# Reshaping a minibinder's interface with ribosomal silencing factor RsfS

Target, RsfS from Verrucomicrobiota: MRERFGVIEMCAHAASEKKAENLVLLDLRGISSWTDFFLIGSALSEPQLKAIASSIREQLRDRLQLQPLSVSGSPASQWIVIDYGGVVAHLFLKEKREFYAIENLWRDAPRLRGPWLDR

Starting minibinder, 94 residues: SSVRAQDEFFEKIIEMLRRGEPSEEVYRLIRELAETAKRDPERGAELLRRIYRELAREQGEAPDELERVEIGPDALNAMAWLLMAYAEGKRRNQ

Computed backbone of the complex, before any changes:
Amino acid sequence: MRERFGVIEMCAHAASEKKAENLVLLDLRGISSWTDFFLIGSALSEPQLKAIASSIREQLRDRLQLQPLSVSGSPASQWIVIDYGGVVAHLFLKEKREFYAIENLWRDAPRLRGPWLDR
Amino acid sequence: SSVRAQDEFFEKIIEMLRRGEPSEEVYRLIRELAETAKRDPERGAELLRRIYRELAREQGEAPDELERVEIGPDALNAMAWLLMAYAEGKRRNQ
């Protein structure tokens, strides 16, 4: 595994492979007392939401030998939180993400860029 | 006790949190919920209901039947993360 693939980059890659939309990666180091990075992404359906979450968990397990500290929510609840300690992934159906809009509360946080974003 | 009923309860809490500046007690309860929900879901559910009641009181509203909805432990922990993220973000914007 190349050194530049960290946990947040692997999460973003795995989510992108399942066509997660509007991936936002927030750098919260020095800003939040709870974690270092947020990944926020959208799905268009409950099956896609499940596929995105599974892709993240399987790739981090297979490539980094990393298990989450917890997985909360469900496809049926239309939002899933995967806690890797220093990285927390928030995955929503599009409409649920629009209602909660959590990334808008950290508009001043740096956003990470990378090949998972369309050019 | 459906997923929809849980959603309505969570959404009401978020709407109330958005309407005004929550008290320090509400922020303290959200922090306690975030620290407790995974380890002790029964205690976490009670904290979430207490957050709802305190927000309602601060806004001059009586708590309604939504607080009696059953909350599954997975939904509770996800809500705890959401509320903690929301509370930290809201405090930063002050």
């Amino acid at each position: 595994m190349r050194e530049r693939f960290g946990v947040i980059e692997m999460c973003a890659h795995a989510a992108s492979e399942k066509k997660a939309e509007n991936l936002v990666l927030l750098d919260l180091r020095g800003i939040s007392s709870w974690t270092d990075f947020f990944l926020i992404g959208s799905a268009l359906s409950e099956p896609q939401l499940k596929a995105i979450a599974s892709s993240i968990r399987e790739q981090l397990r297979d490539r980094l030998q990393l298990q989450p500290l917890s997985v909360s929510g469900s496809p049926a609840s239309q939002w899933i939180v995967i806690d890797y300690g220093g990285v927390v992934a928030h995955l929503f159906l599009k409409e649920k993400r629009e209602f909660y809009a959590i990334e808008n509360l950290w508009r001043d946080a740096p956003r990470l860029r990378g090949p998972w974003l369309d050019r | 006790s459906s997923v929809r009923a849980q959603d309505e309860f969570f959404e009401k809490i978020i709407e109330m949190l958005r309407r005004g500046e929550p008290s320090e007690e509400v922020y303290r309860l959200i922090r306690e919920l975030a620290e407790t929900a995974k380890r002790d879901p029964e205690r976490g559910a009670e904290l979430l209901r207490r957050i709802y009641r305190e927000l309602a009181r601060e806004q001059g509203e009586a708590p309604d039947e939504l607080e009696r909805v059953e909350i599954g432990p997975d939904a509770l922990n996800a809500m705890a993360w959401l509320l903690m993220a929301y509370a930290e973000g809201k405090r930063r914007n002050q």

The site centered on a sheet in the target carrying F38, S72, W79, V81, D83 and V88. It was bordered by the I31–W34 loop and by a largely helical stretch from K96 to W106. The binder laid helix 4 across the sheet, while helix 1 met target S77, K96, F99 and Y100, and helix 2 reached target W34.

All structures and binding outcomes described here were computed, not measured.

## Round 1: W81F

Binder W81, in helix 4, lay against target W34, V81, D83 and V88. Against the starting design, the W81F variant won on predicted affinity and became the current lead. Phenylalanine kept the sheet contacts but let go of W34, and binder A85 and N93 gained hydrogen bonds to target W106 and the L105 backbone, respectively. The smaller ring may have let the helix settle better.

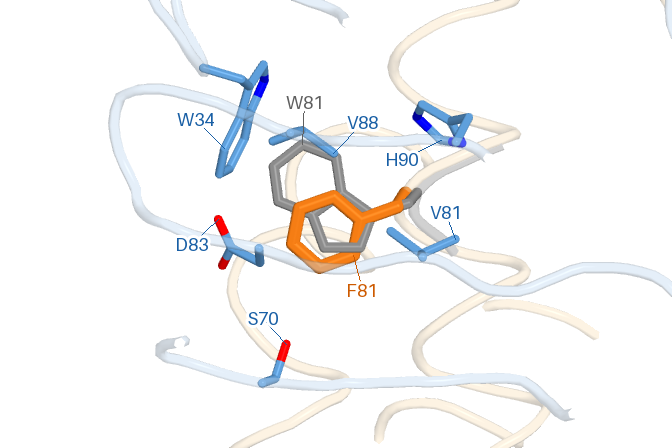
W81F with target W34, V81, D83 and V88, showing the old side chain in gray, the new one in orange and target residues in blue. The close-ups each come from a single predicted structure, whose polar contacts are dashed; the description keeps to bonds found in a majority of the models.

## Round 2: L82E

Binder L82 sat among target W79, Y100 and I102. With L82E, the design was predicted to bind more loosely than the current lead. Glutamate touched target W79 and F92 and hydrogen-bonded to H90, but left Y100 and I102. That bond probably could not repay the cost of burying a charge in such hydrophobic surroundings.

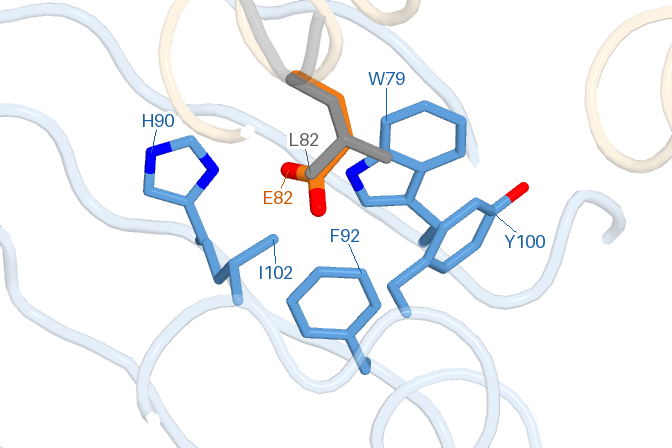
L82E among target W79, H90, F92, Y100 and I102.

## Round 3: L82V

L82V shortened the same leucine, which spanned target W79, Y100 and I102. Computed binding was essentially unaltered, and leucine stayed. Valine held Y100 and I102 without reaching W79, suggesting that nonpolar character mattered more here than exact size.

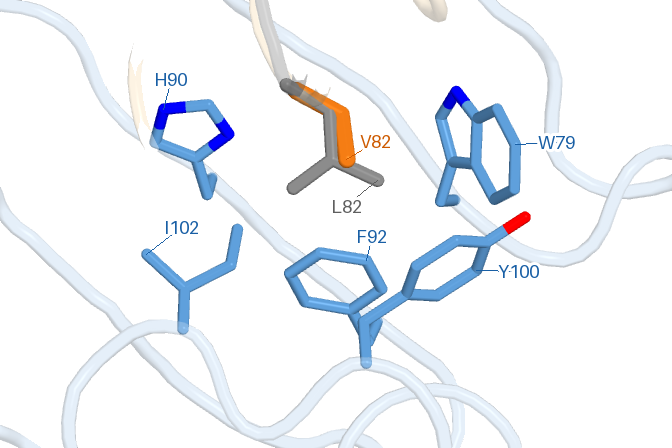
L82V beside target W79, Y100 and I102.

## Round 4: E88W

Binder E88, late in helix 4, hydrogen-bonded to target S32 and S33, including the S33 backbone, and touched W34 and W106. Against the current lead, E88W lost on predicted affinity. Tryptophan retained only the W106 contact. The serine loop offers hydrogen-bond donors that suit a carboxylate, and an indole apparently could not compensate for leaving them.

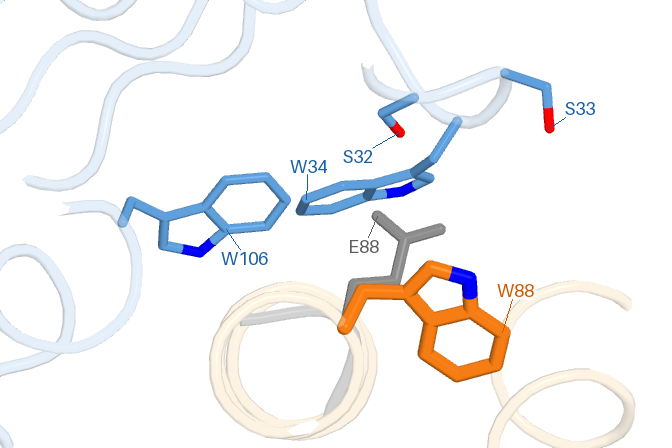
E88W with target S32, S33, W34 and W106.

## Round 5: A85V and N93V

Binder A85 rested on target F38 and bonded through its backbone to W106, while N93, just past helix 4, touched target L105 and bonded to its backbone. With valine at both positions, the modelled binder was far looser than the current lead.

V85 added contacts with target I102 and W106, whereas V93 still touched L105 but lost the hydrogen bond. Binder K38 and D74 also lost contacts along target S70–G73. Added bulk may have shifted helix 4, though neither mutation was tested alone.

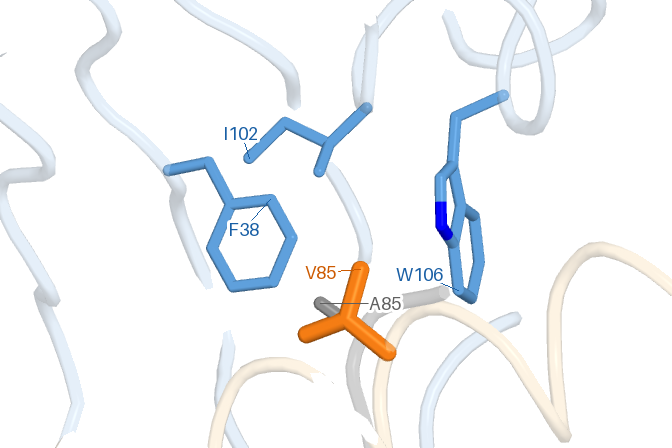
A85V next to target F38, I102 and W106.

## Round 6: R18S and A78V

Binder R18, in helix 1, hydrogen-bonded to the backbone of target F99 and Y100, and A78, in helix 4, lay on target S72 and W79. Computed binding for R18S with A78V was weaker. Serine made no lasting contact. Valine additionally reached target V81, but binder N77 lost its bond to S72. Either loss of hydrogen bonding could have contributed.

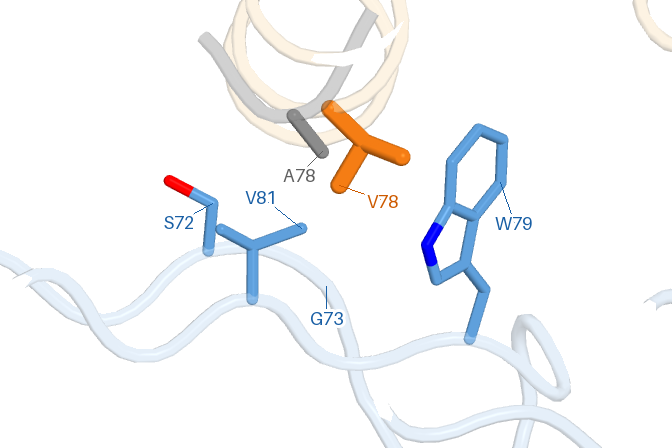
A78V facing target S72, G73, W79 and V81.

## Round 7: Y86R

Binder Y86 leaned on target L105 from helix 4. The Y86R variant fell behind the current lead on predicted affinity. Arginine kept that contact and bonded to the target Y100 backbone, but binder R18 lost its own bond there. The arginines seem to have competed for the same acceptor, bringing like charges together for little gain.

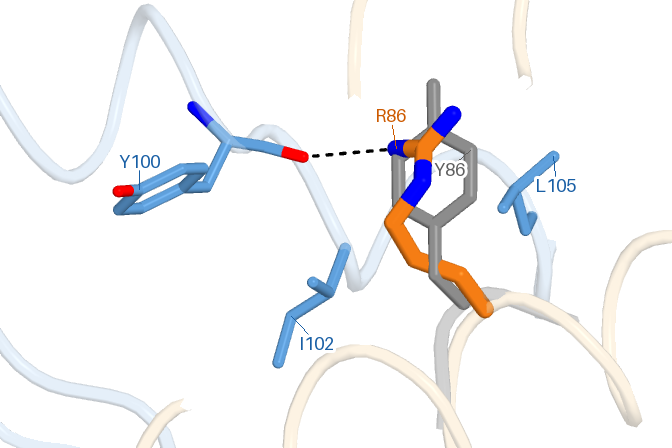
Y86R near target Y100, I102 and L105.

## Round 8: R18I

R18I removed the binder arginine that bonded to the target F99 and Y100 backbone, this time with no accompanying mutation. The resulting binder was predicted to be looser than the current lead. Isoleucine found no stable partner. Those carbonyls likely call for a long hydrogen-bond donor, which a short hydrocarbon cannot imitate.

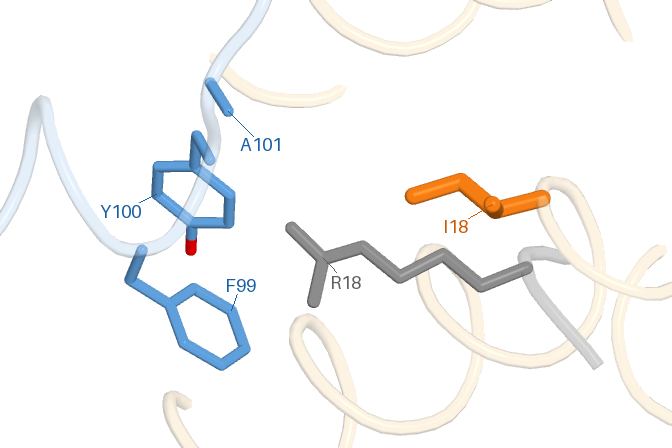
R18I opposite target F99, Y100 and A101.

## Round 9: M84A and A85I

In helix 4, binder M84 touched target W34, and A85 touched F38 and bonded to W106. M84A with A85I left computed binding about the same, and the pair was not kept. A84 still met W34, and I85 reached W34, F38 and W106, but the W106 bond and contacts with target S70, G73 and V81 disappeared. Gains and losses may have cancelled, or trimming residue 84 may have made room for isoleucine.

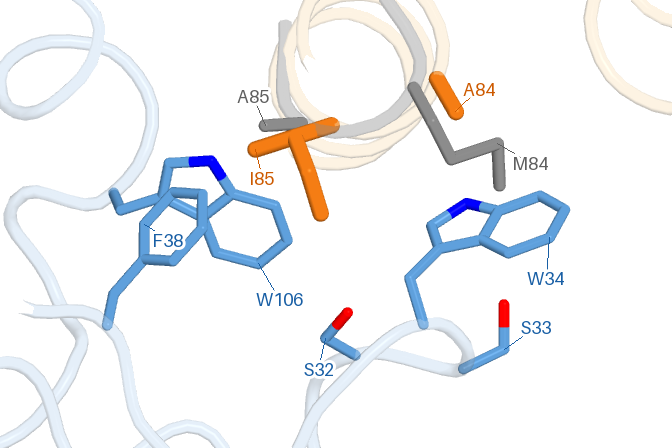
M84A and A85I with target W34, F38 and W106.

## Round 10: G89L

Binder G89, near the end of helix 4, only grazed target L105 and W106. Against the current lead, G89L lost heavily on predicted affinity. Leucine engaged both residues, yet binder A85 lost its bond to W106, and D74 and A78 lost interactions with target G73 and S72, respectively. Glycine probably allowed a close approach that leucine wedged open.

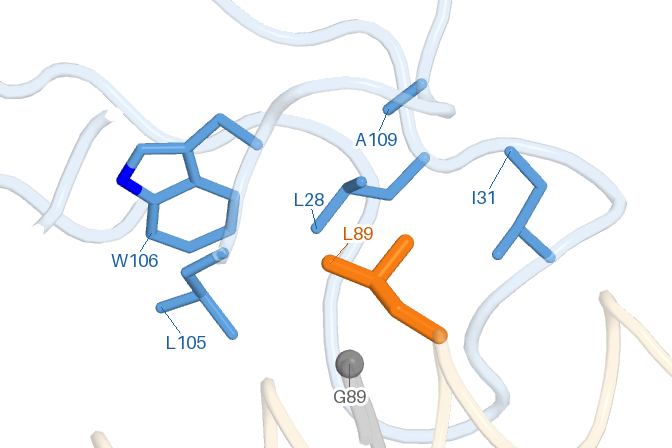
G89L among target L28, I31, L105, W106 and A109.

## Round 11: D7L and F81M

Binder D7, in helix 1, formed a salt bridge with target K96, while F81 covered target V81, D83 and V88. D7L with F81M gave a tighter predicted binder, which became the current lead.

L7 settled against target S77, as did binder V3, and binder E11 took over the bridge to K96. M81 kept the same sheet partners. Helix 1 thus seemed to gain packing without giving up its charge pairing, although this round alone could not divide the credit.

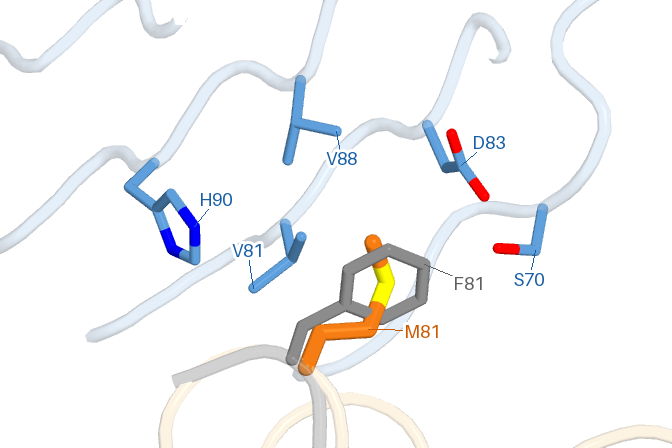
F81M over target V81, D83 and V88.

## Round 12: M81F

M81F put phenylalanine back where binder methionine touched target V81, D83 and V88, leaving L7 in place. Computed binding weakened. The ring kept those partners and added target W34, so the contacts did not explain the decline. Methionine was preferable in this background, perhaps because its flexible chain adapted better to the sheet.

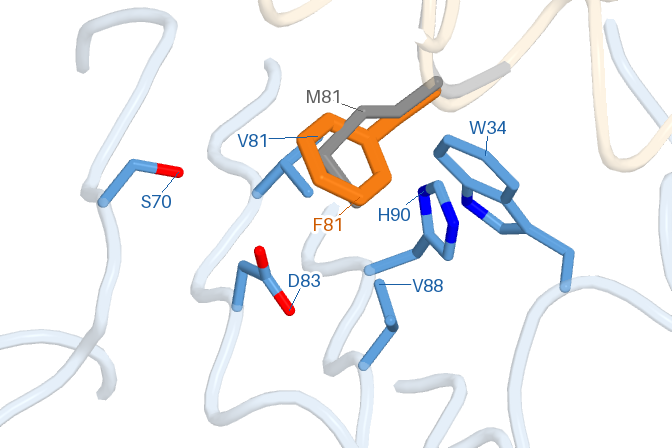
M81F with target W34, V81, D83 and V88.

## Round 13: R18F and E35V

Binder R18 still held the target F99 and Y100 backbone, and E35, in helix 2, lay against target W34. The variant with R18F and E35V trailed the current lead by a wide margin in predicted affinity. F18 traded the hydrogen bonds for contact with target L105, V35 stayed on W34, and binder I14 lost F99. Removing arginine was the likely problem, given R18I, but E35V may have added to it.

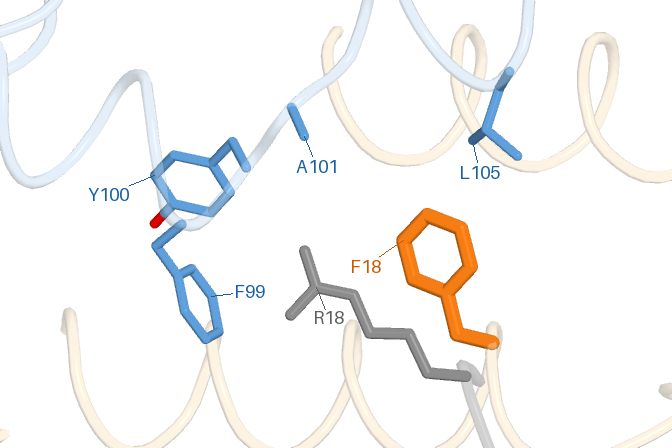
R18F near target F99, Y100 and L105.

## Round 14: A75L

Binder A75, early in helix 4, had no persistent contact with the target. With A75L, the design was predicted to bind more tightly and became the current lead. Leucine reached target S77, already touched by binder V3 and L7, and no other contact was lost. It plausibly filled free space at the rim and extended a small nonpolar cluster.

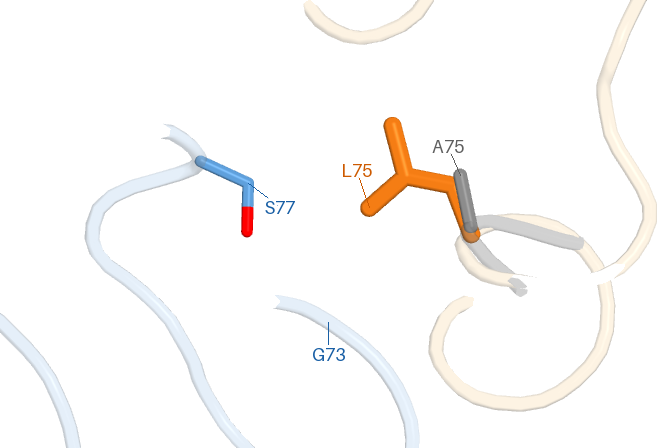
A75L beside target G73 and S77.

## Round 15: M81F and A85T

Binder M81 lay on target V81, D83 and V88, while A85 touched F38 and I102 and bonded to W106. M81F with A85T gave weaker computed binding. Phenylalanine again added target W34, and threonine kept alanine's partners, so no lost contact accounted for the result. M81F had been unfavorable alone, and a polar, β-branched residue may also have suited this helical position poorly.

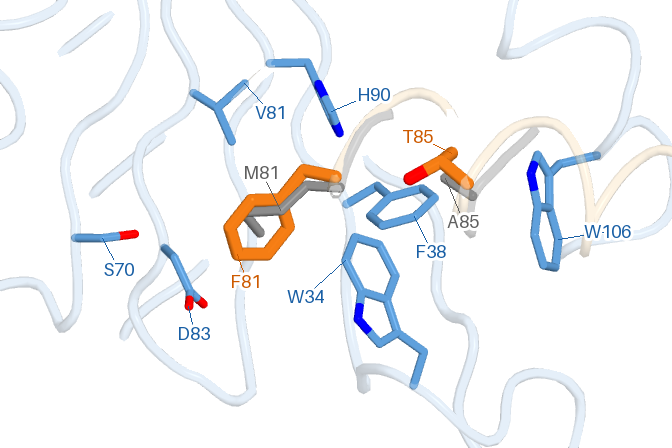
M81F and A85T with target W34, F38, V81, D83 and W106.

## Round 16: E11P

Binder E11 bridged to target K96 and rested against F99. Against the current lead, E11P lost on predicted affinity. Proline kept F99 but lost the salt bridge, and binder Q6 replaced V3 and L7 at target S77. Lacking an amide hydrogen, proline probably distorted helix 1 as well as removing the charge.

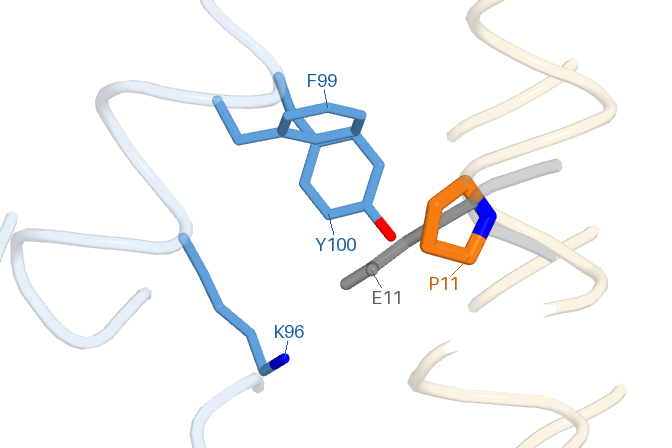
E11P next to target K96, F99 and Y100.

## Round 17: N93Q

Binder N93 now only brushed target N104 and L105. With N93Q, the modelled binder was about as tight as the current lead, so asparagine stayed. Glutamine bonded to the N104 backbone and lay against L105. Such contacts near a mobile chain end may return little more than the cost of ordering it.

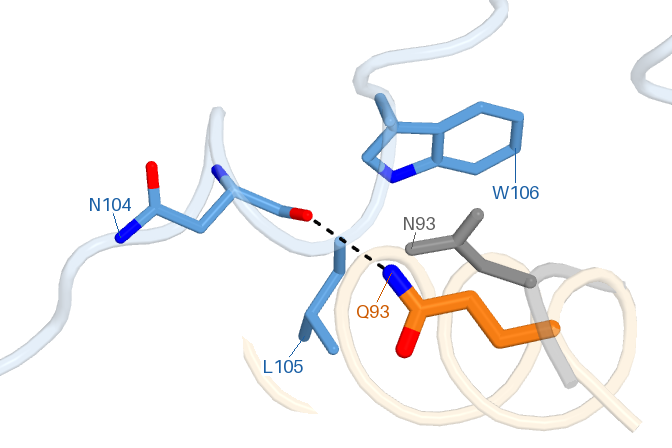
N93Q alongside target N104, L105 and W106.

## Round 18: V3L and M81F

Binder V3 touched target S77 from the start of helix 1, and M81 covered target V81, D83 and V88. Computed binding for V3L with M81F was essentially unchanged, and neither was adopted. L3 added target A76, F81 kept the sheet contacts, and binder L75 gained target W79. The extra packing may have offset a cost of phenylalanine, or the ring may have sat differently here.

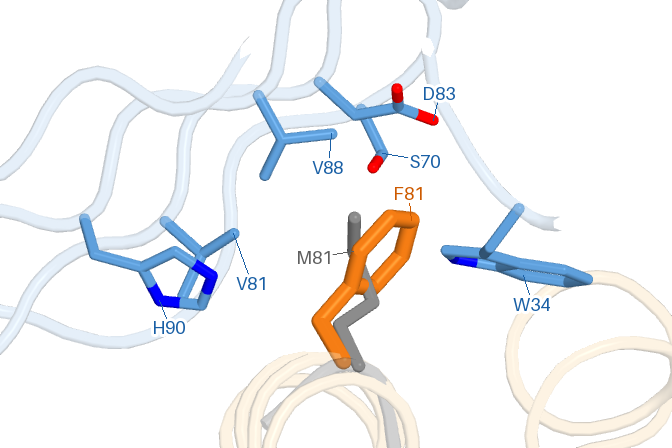
M81F above target V81, D83, V88 and H90.

## Round 19: V3L

V3L alone enlarged the binder valine that touched target S77. Against the current lead, it tied on predicted affinity and was not kept. Leucine again spanned target A76 and S77, suggesting that this peripheral contact was worth little by itself.

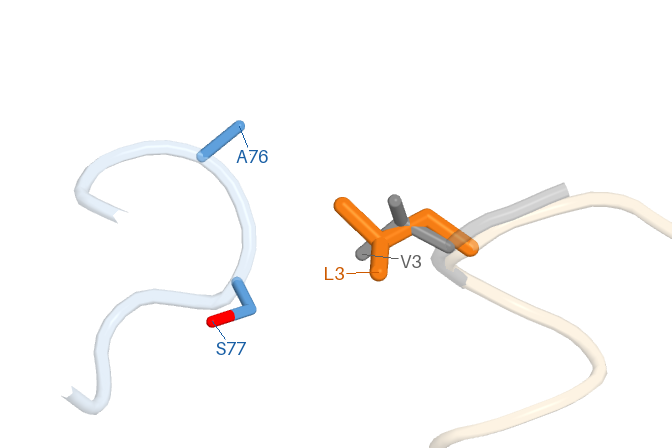
V3L with target A76 and S77.

## The final design: D7L, A75L and W81M

The best design was the lead established in round 14. It carried D7L, A75L and W81M, the last reached by way of phenylalanine. Its predicted binding was far better than that of the starting design, and its interface was modelled with confidence.

Final sequence: SSVRAQLEFFEKIIEMLRRGEPSEEVYRLIRELAETAKRDPERGAELLRRIYRELAREQGEAPDELERVEIGPDLLNAMAMLLMAYAEGKRRNQ

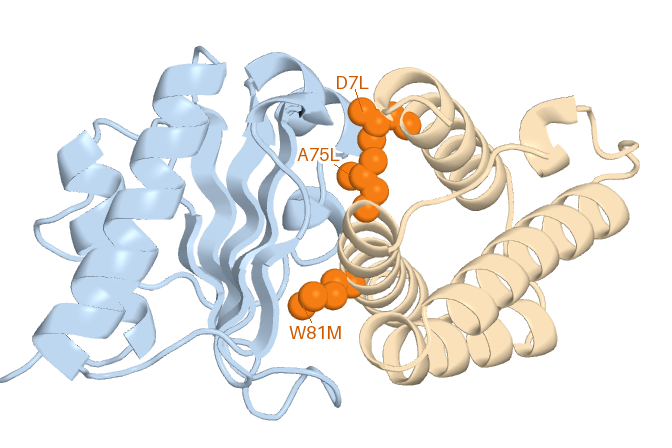
The final complex, with the target in pale blue, the binder in pale orange and the side chains changed by D7L, A75L and W81M as orange spheres.

## What RsfS wants from a binder

The predictions favored a closely seated helix 4 with moderately sized hydrophobic side chains over the target's sheet. At binder position 81, phenylalanine beat tryptophan, and methionine matched or beat phenylalanine depending on the background. Position 82 accepted leucine or valine beside target Y100, but glutamate was disfavored. Glycine at 89 was strongly preferred to leucine. Alanine remained the safest choice at 85, although larger residues were tried only alongside other mutations, and isoleucine was tolerated with M84A.

Around that core, the predictions favored specific polar anchors: binder E88 for target S32 and S33, R18 for the F99 and Y100 backbone, and an acid in helix 1 for K96. There was room for more packing near target S77, where leucine at 75 helped by itself and leucine at 7 belonged to a favorable pair.

The models argued against exchanging the anchors at 18 and 88 for hydrophobic residues, placing a rival arginine at 86, or putting proline into helix 1. New contacts near the chain ends, at 3 and 93, brought no clear predicted gain, and contacts added in the core did not help when the surrounding interface gave way.